Our target is the response regulator YesN from Bacillales, or perhaps one domain of it. Response regulators are the receiving half of bacterial two-component signalling, in which a sensor kinase passes on a phosphoryl group. The binder is a nanobody, a single antibody domain of 118 residues, numbered here straight along the chain. Every structure and every outcome you hear about comes from a prediction model; nobody has measured binding in an assay.

The target's sequence: MIKLLIVDDEQIERDAMKAILQRSFPQLIIELAKNGKIAIEKSQVFKPDVMLMDIKMPGMSGLEAIERISEDSSNIKFIMVTAYDSYDYARSAIKLGVRDYLLKPSKLSEIKEIVGKVLNEIEIERSKMNQFTN
The starting nanobody: QVQLVEYGGGSVQAGGYLRLSCVASGSTSGIIVMGWYRQAPGKERELVASIFSSRKTNYADSVKGRFTISRDNAKNTVYLQMNSLKPEDTAVYYCAALRFGYRPGEYWGQGTQVTVSS

Predicted structure:
Amino acid sequence: MIKLLIVDDEQIERDAMKAILQRSFPQLIIELAKNGKIAIEKSQVFKPDVMLMDIKMPGMSGLEAIERISEDSSNIKFIMVTAYDSYDYARSAIKLGVRDYLLKPSKLSEIKEIVGKVLNEIEIERSKMNQFTN
Amino acid sequence: QVQLVEYGGGSVQAGGYLRLSCVASGSTSGIIVMGWYRQAPGKERELVASIFSSRKTNYADSVKGRFTISRDNAKNTVYLQMNSLKPEDTAVYYCAALRFGYRPGEYWGQGTQVTVSS
Repeated sequence: MIKLLIVDDEQIERDAMKAILQRSFPQLIIELAKNGKIAIEKSQVFKPDVMLMDIKMPGMSGLEAIERISEDSSNIKFIMVTAYDSYDYARSAIKLGVRDYLLKPSKLSEIKEIVGKVLNEIEIERSKMNQFTN
Repeated sequence: QVQLVEYGGGSVQAGGYLRLSCVASGSTSGIIVMGWYRQAPGKERELVASIFSSRKTNYADSVKGRFTISRDNAKNTVYLQMNSLKPEDTAVYYCAALRFGYRPGEYWGQGTQVTVSS
């Protein structure tokens, strides 16, 4: 079972994304966070494998949250979800090790493709880890 | 794993025009944004224009209204139409791309010289 955290400050956006992902990937365990502070807390308690991180949030930006979470957790895969189209911001996401970048508004097919690739990568990594422990 | 190659540089007189192209090859899936940078002698490299996979564009103030960036996804090619060229536009122009997904990274072309004479 793969654990996924959705971080977005708008309840409608969080609920819509959860519905899409739960329908497309029934095997996911999905939790929600309404801001960066809660995302940091849940990174330690829920221990997600994947985080969908909104960038424009009051208080703490998505990049700031990723930076703080990455200090304690090296295996979380981050996907940015944003309407923000800055080259420099996208470069900053790359430097932080962000795995993928979804530009809003996103089509259902884009969401499924990007999230699906990251889930497959996790499955492959887990399969390799089992081989080494055997 | 991404190779970027620039074409179309050259010399023109002030008021002239040039069209640059940047062809991406290799593992190009996952490129979210491509852009053009330039570097004049003795100056820092600066972003001139960028285009996202959504086709949203951004321009430096110094080139707005004169330069247009566009892309042809079928050819993995980004273009920079440069009109009303000024001597101040003289620089080496570099194509750059940001790829996400498998092995995220920033990729650069080797550059093409643009010279605008008075």

How does this first template sit? It covers a helix of the target running from Y87 to I94, the loop that follows, and the strand from D100 to L103. The target's Y87 is the busiest spot: the binder's V33, Y37, L47, S50 and L98 all rest on it. From CDR3, F100 reaches into a largely greasy patch between A90 and Y101, while E106 forms a salt bridge with the target's R91. From CDR2, F52 lies against D85, S86 and L103, and N58 hydrogen-bonds to the backbone of D85.

Is the predicted binding to the target lower or higher after V33L and Y102W together? In the template, V33 of CDR1 lies against the target's Y87, and Y102 of CDR3 only grazes R99. Lower, says the model, so the template stays. L33 still rests on Y87, and W102 grazes E121 as well as R99, but F52 loses S86 and F100 loses A93. Perhaps the bulkier side chains disturb the fit around them; the pair can't tell us which one matters.

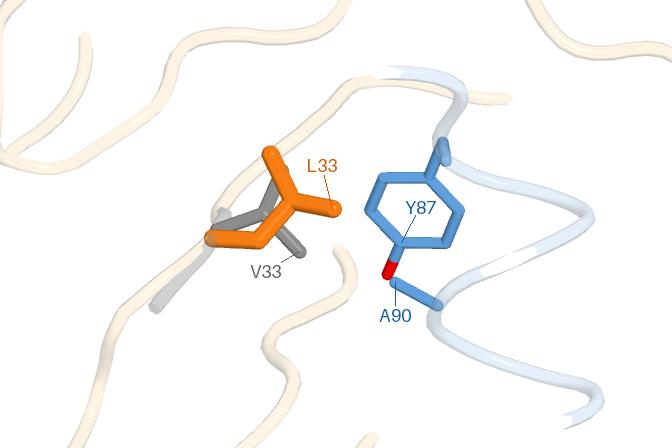
V33L in CDR1, with the old side chain gray, the new one orange, and the target's Y87 and A90 blue. Dashes in these pictures mark polar contacts in a single prediction; the text goes by what most predictions agree on, which may be fewer bonds.

Would the E106R mutant bind the target weaker than the template, or stronger? E106, in CDR3, packs against the target's R91 and forms a salt bridge with it. Weaker, most likely, and by a wide margin; the template is kept. The model finds no placement of R106 it can trust, so there are no new contacts to read. The likely reason is charge: an arginine now faces an arginine, and like charges repel.

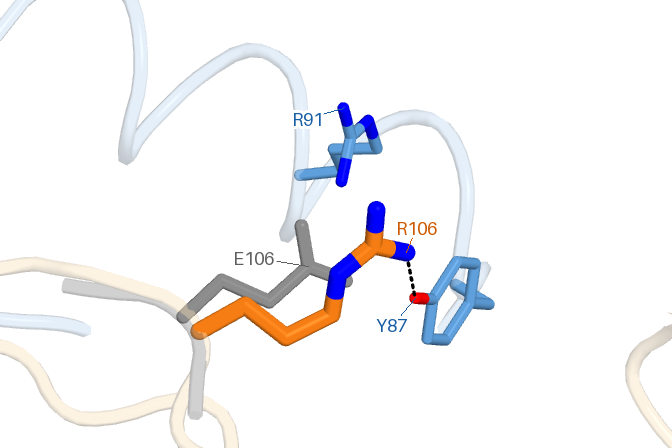
E106R in CDR3, beside the target's Y87 and R91.

Is predicted complex formation favoured or disfavoured by F52I with G105I? F52 lies on the target's D85, S86 and L103, while G105 just brushes I94. Disfavoured, and we go back to the template. Yet I52 keeps all three of its neighbours and I105 still brushes I94. Elsewhere Y102 gains E121 and F100 loses V98. One inference is that isoleucine, lacking an aromatic ring, fills the F52 site less well, but G105I came along too.

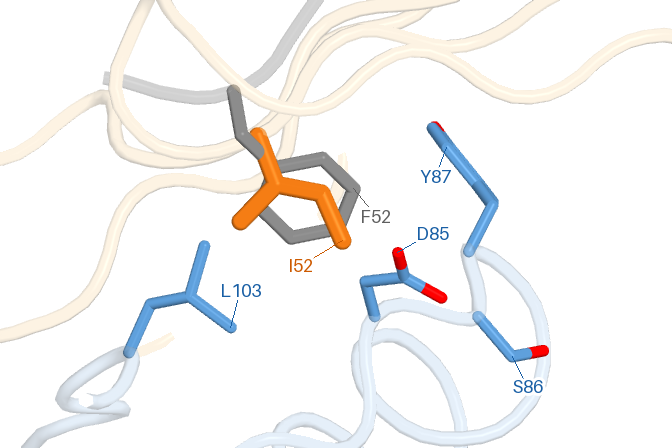
F52I in CDR2, with the target's D85, S86, Y87 and L103.

Before I put I32L and R99K on the order sheet, tell me: does the pair hurt predicted binding? I32 rests on the target's Y101, and R99 of the binder barely meets I94. No, it's essentially neutral, and the template isn't replaced. L32 stays on Y101 and K99 stays at the edge of I94. That makes sense if like replaces like: one greasy side chain for another, one positive charge for another.

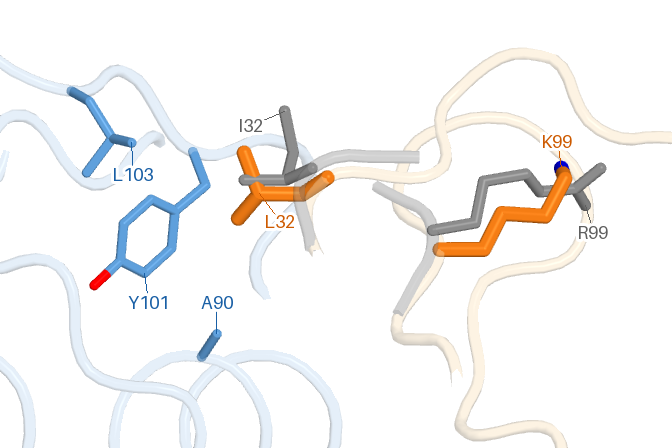
I32L and R99K, near the target's A90, Y101 and L103.

Is predicted binding lower or higher after N58Q and Y102R? N58 hydrogen-bonds through its side chain to the backbone of the target's D85; Y102 only grazes R99. Neither; essentially the same, and the template stands. Q58 now hydrogen-bonds to the backbone of Y87 instead, and R102 grazes both R99 and E121. L47 loses Y87 and F100 loses V98. Perhaps the amide group, common to asparagine and glutamine, lets one hydrogen bond stand in for the other.

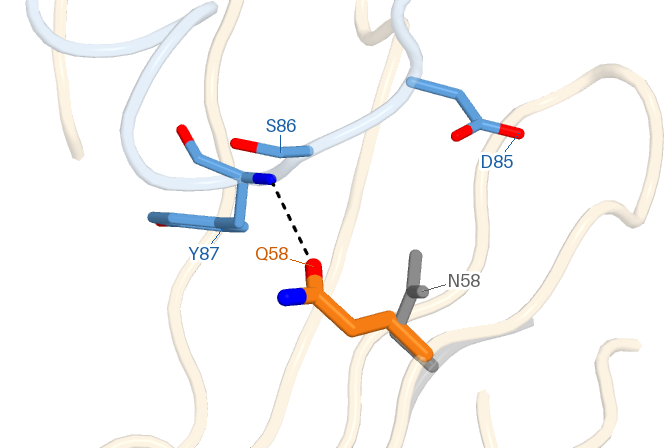
N58Q in CDR2, with the target's D85, S86 and Y87.

Would the mutant carrying V33P and G35L bind the target weaker than the template, or stronger? V33 lies on the target's Y87, and G35, close by, barely meets that same tyrosine. Much weaker, by the model's reckoning, so neither mutation is carried forward. P33 slips to the edge of A90 while L35 takes up Y87. Y37 trades its hydrogen bond to R91 for one to Y87, S50 loses Y87, and F52 loses L103. Leucine's bulk where glycine had no side chain may be what pushes these neighbours about, though proline could share the blame.

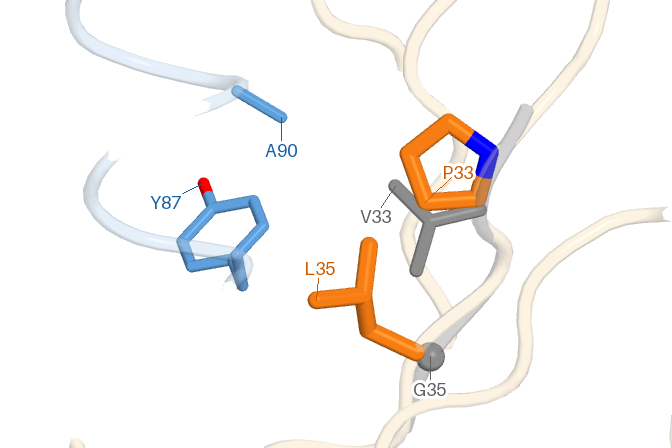
V33P and G35L in CDR1, around the target's Y87 and A90.

Is predicted complex formation favoured or disfavoured by Y102R with G105S? You know both sites: Y102 grazes the target's R99, and G105 brushes I94. Favoured, so this mutant becomes the template. R102 now packs against E121, while S105 still only brushes I94. A positive side chain beside a negative one is a plausible reason. But R102 made no clear difference alongside N58Q, so the gain can't be credited to it alone.

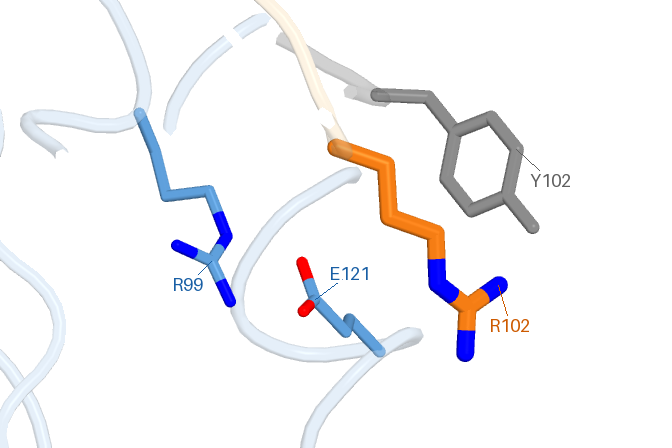
Y102R in CDR3, with the target's R99 and E121.

Before I put A97L and L98Y on the order sheet, tell me: do they hurt predicted binding? A97 barely meets the target's Y87. L98 lies across Y87, A90, R91 and I94. Yes, binding suffers badly, and the template stays. The model can't settle where the mutant sits, so its contacts are unreadable. One guess is size: both new side chains are larger in a crowded spot.

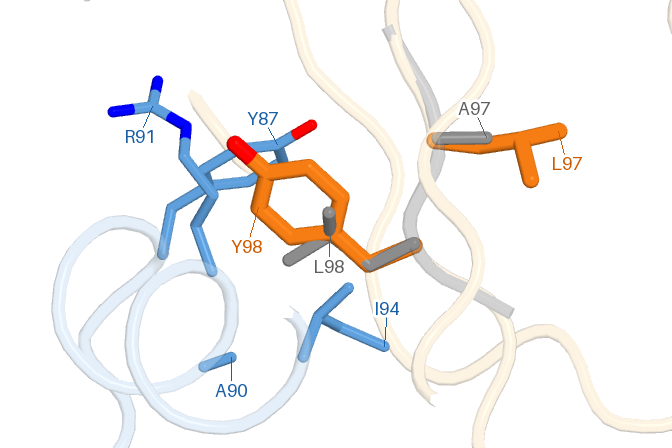
A97L and L98Y laid onto the template's position, with the target's Y87, A90, R91 and I94.

Is predicted binding lower or higher if A97L comes with S105V instead? Again A97 barely meets the target's Y87, and S105 brushes I94. Lower, and the template is unchanged. This time the mutant can be placed: L97 makes a hydrogen bond to Y87 through its own backbone, and V105 still brushes I94. What disappears is a salt bridge between the binder's K56 and the target's D85. Added bulk near Y87 may again be unwelcome, though neither mutation was tried alone.

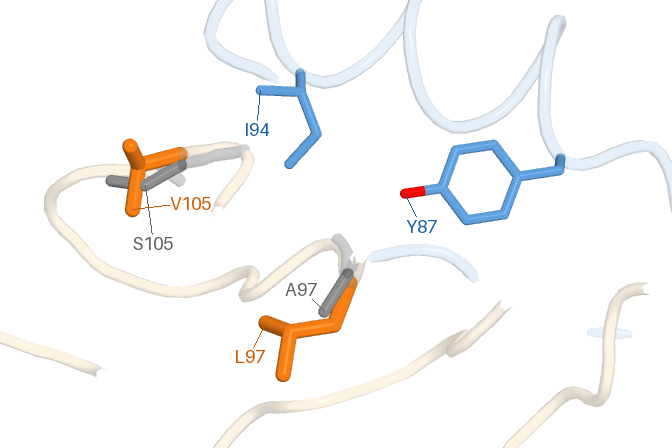
A97L and S105V in CDR3, with the target's Y87 and I94.

Would the F52L mutant bind the target weaker than the template, or stronger? In this template F52 touches the target's Y101 as well as D85, S86 and L103. Weaker, most likely, and far weaker; we keep F52. L52 holds on to D85 and L103 only. N58 loses its hydrogen bond to the backbone of D85, and R102 loses E121. With nothing else mutated, the loss belongs to F52L, and the missing aromatic ring is the natural suspect.

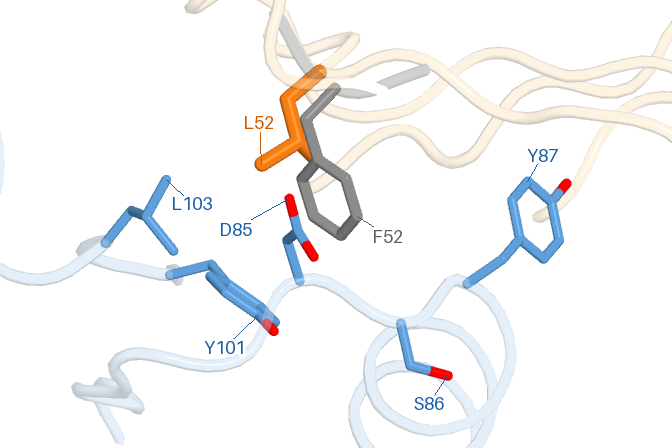
F52L in CDR2, with the target's D85, S86, Y87, Y101 and L103.

Is predicted complex formation favoured or disfavoured by G30R? G30, in CDR1, has no steady contact with the target. Favoured, and G30R joins the template. R30 forms a salt bridge with D100 and packs on I114, even as R102 lets go of E121. This mutation also stands alone, so the gain is its own, and opposite charges meeting at D100 are the likely reason.

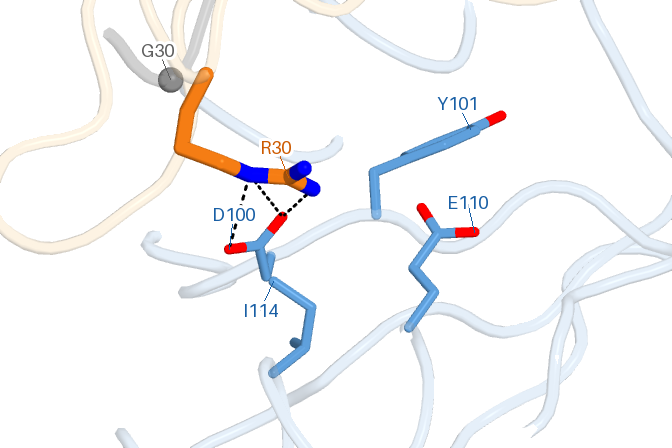
G30R in CDR1, with the target's D100, Y101, E110 and I114.

Before I put I32V and K56G on the order sheet, tell me: do they hurt predicted binding? I32 rests on the target's Y101; K56 packs on D85 and forms a salt bridge with it. No, the pair actually helps, and both are carried forward. V32 stays on Y101, while G56 hardly meets D85. The binder's R55, meanwhile, gains a side-chain hydrogen bond to the backbone of K104. Perhaps small glycine leaves R55 more room, but the contacts don't settle how this outweighs a lost salt bridge.

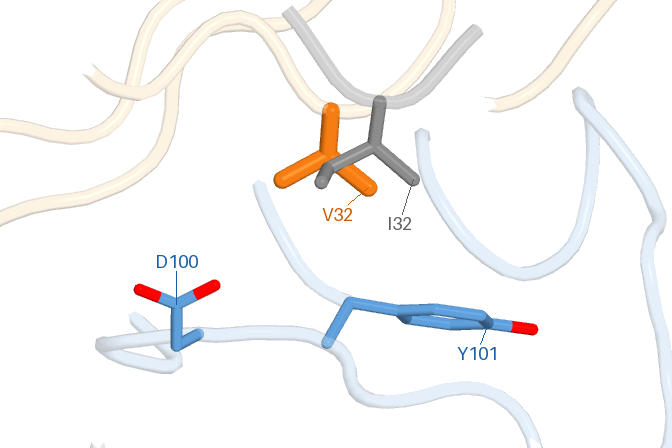
I32V in CDR1, beside the target's D100 and Y101.

Is predicted binding lower or higher after G56N and F100G? G56 hardly meets the target's D85. F100 fills the patch made by A90, A93, I94, V98, R99, D100 and Y101. Lower, and the template holds. N56 finds L103, but G100 only skims I94 and R99. F52 gains A90, while R30 loses I114 and R55 loses its hydrogen bond to K104. Glycine has no side chain to fill the space of a phenylalanine, which probably counts for much of this, though G56N is not cleared.

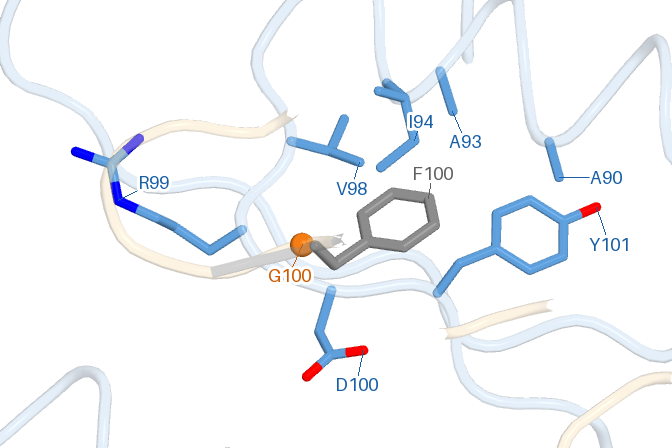
F100G in CDR3, with the target's A90, A93, I94, V98, R99, D100 and Y101.

Would the mutant with A96K and S105G bind the target weaker than the template, or stronger? A96 barely meets the target's Y87, and S105 brushes I94. Much weaker, the model expects, so the template is kept. K96 does gain a hydrogen bond to Y87, but its positive charge sits close to R91. Y37 switches its hydrogen bond from R91 to Y87, F52 moves onto Y87 and A90, R55 loses K104, and L98 loses I94. G105 still brushes I94. Repulsion between K96 and R91 is a fair inference.

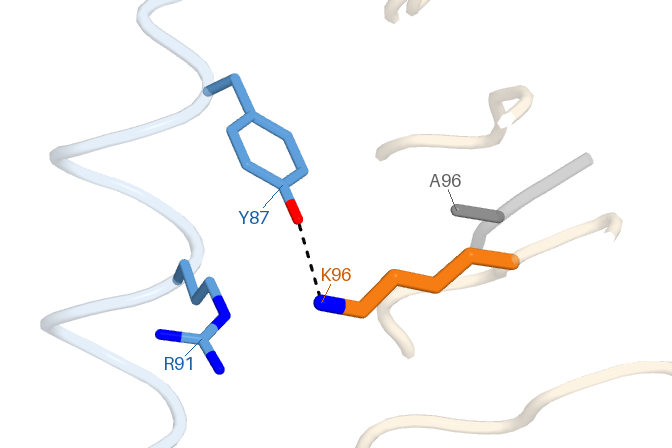
A96K in CDR3, with the target's Y87 and R91.

Is predicted complex formation favoured or disfavoured by G35D with A97V? Both G35 and A97 sit at the edge of the target's Y87. Strongly disfavoured, and the template remains. The model offers no dependable placement, so we have no new contacts to discuss. Both replacements are larger than what they replace, and there may simply be little room beside Y87.

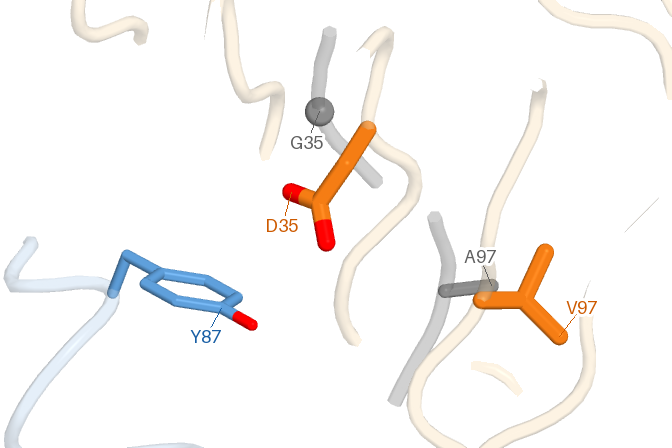
G35D and A97V, near the target's Y87.

Before I put E106N on the order sheet, tell me: does it hurt predicted binding? E106 hydrogen-bonds to the target's Y87, packs on R91 and holds the salt bridge there. Yes, binding suffers severely, and E106 stays. Where N106 would sit is too uncertain to read. Asparagine is polar but uncharged, so it can't replace the salt bridge, and that is the likely cost.

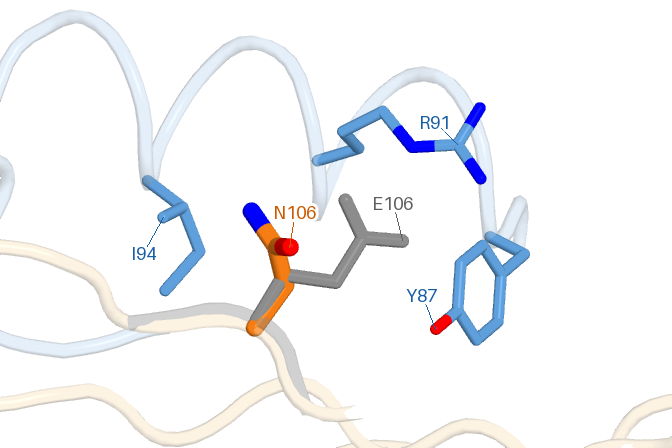
E106N laid onto the template's position, with the target's Y87, R91 and I94.

Is predicted binding lower or higher after L98V and G101V? L98 lies on the target's Y87, A90, R91 and I94; G101 shares a backbone-to-backbone hydrogen bond with R99. Far lower, so the template is untouched. Again the model can't place the mutant with confidence. Valine is smaller than leucine and may fill the L98 site poorly, but G101V could be just as responsible.

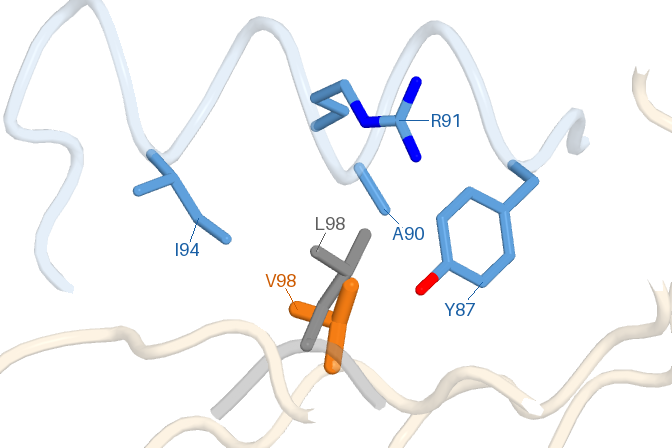
L98V in CDR3, with the target's Y87, A90, R91 and I94.

Would the mutant with L98H and S105D bind the target weaker than the template, or stronger? L98 has the same four neighbours on the target's helix, and S105 still brushes I94. Weaker, most likely, by a large margin, and the template carries on. No trustworthy arrangement emerges for H98 or D105. Histidine is more polar than leucine, which may suit this greasy contact badly; the part played by D105 stays open.

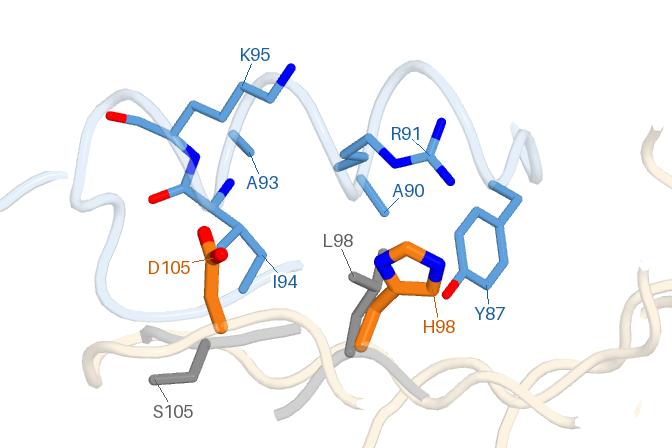
L98H and S105D laid onto the template's position, with the target's Y87, A90, R91, A93, I94 and K95.

So the best design is the template we are left holding, which differs from the start by G30R, I32V, K56G, Y102R and G105S. It is predicted to bind far better than the starting nanobody.

The final nanobody: QVQLVEYGGGSVQAGGYLRLSCVASGSTSRIVVMGWYRQAPGKERELVASIFSSRGTNYADSVKGRFTISRDNAKNTVYLQMNSLKPEDTAVYYCAALRFGRRPSEYWGQGTQVTVSS

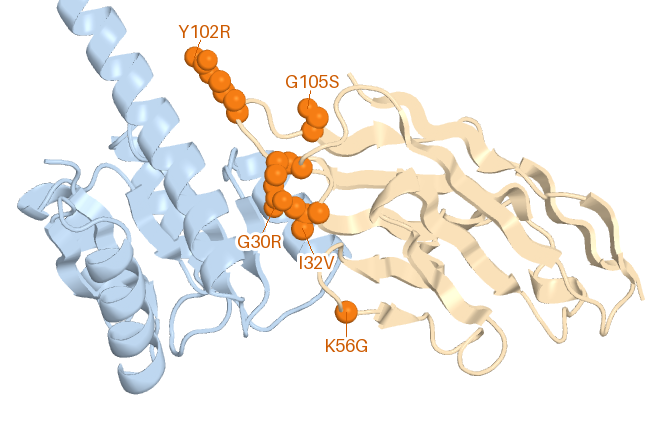
The whole final complex, target pale blue and binder pale orange, with the side chains that differ from the start as orange spheres.

What, then, does this target want from a binder? The predictions favor a negative side chain facing the target's R91. E106 does that job, and neither arginine nor asparagine replaces it. They also favor an aromatic ring at position 52, against D85, S86, Y101 and L103: leucine alone costs a great deal, and isoleucine fares worse in company.

Keep leucine at 98, over Y87, A90, R91 and I94. Tyrosine, valine and histidine all accompany heavy losses, though each time with a partner mutation. Keep F100 in its patch too, with the same caution, since its removal was tested only alongside G56N.

Near Y87, keep G35 and A97 small: every larger replacement tried there goes with a loss, never in isolation. Avoid a new positive charge at 96, close to R91.

Where can you add something? Arginine at 30, reaching D100, is the clearest gain. Arginine at 102, near E121, is compatible with improvement but unproven by itself. Position 32 tolerates isoleucine, leucine or valine against Y101, and position 58 seems to accept asparagine or glutamine. At 56, the lysine salt bridge to D85 looks dispensable, since glycine appears in a better design. At 105, serine sits in the best design, but no mutation there was tested alone, so hold that preference lightly.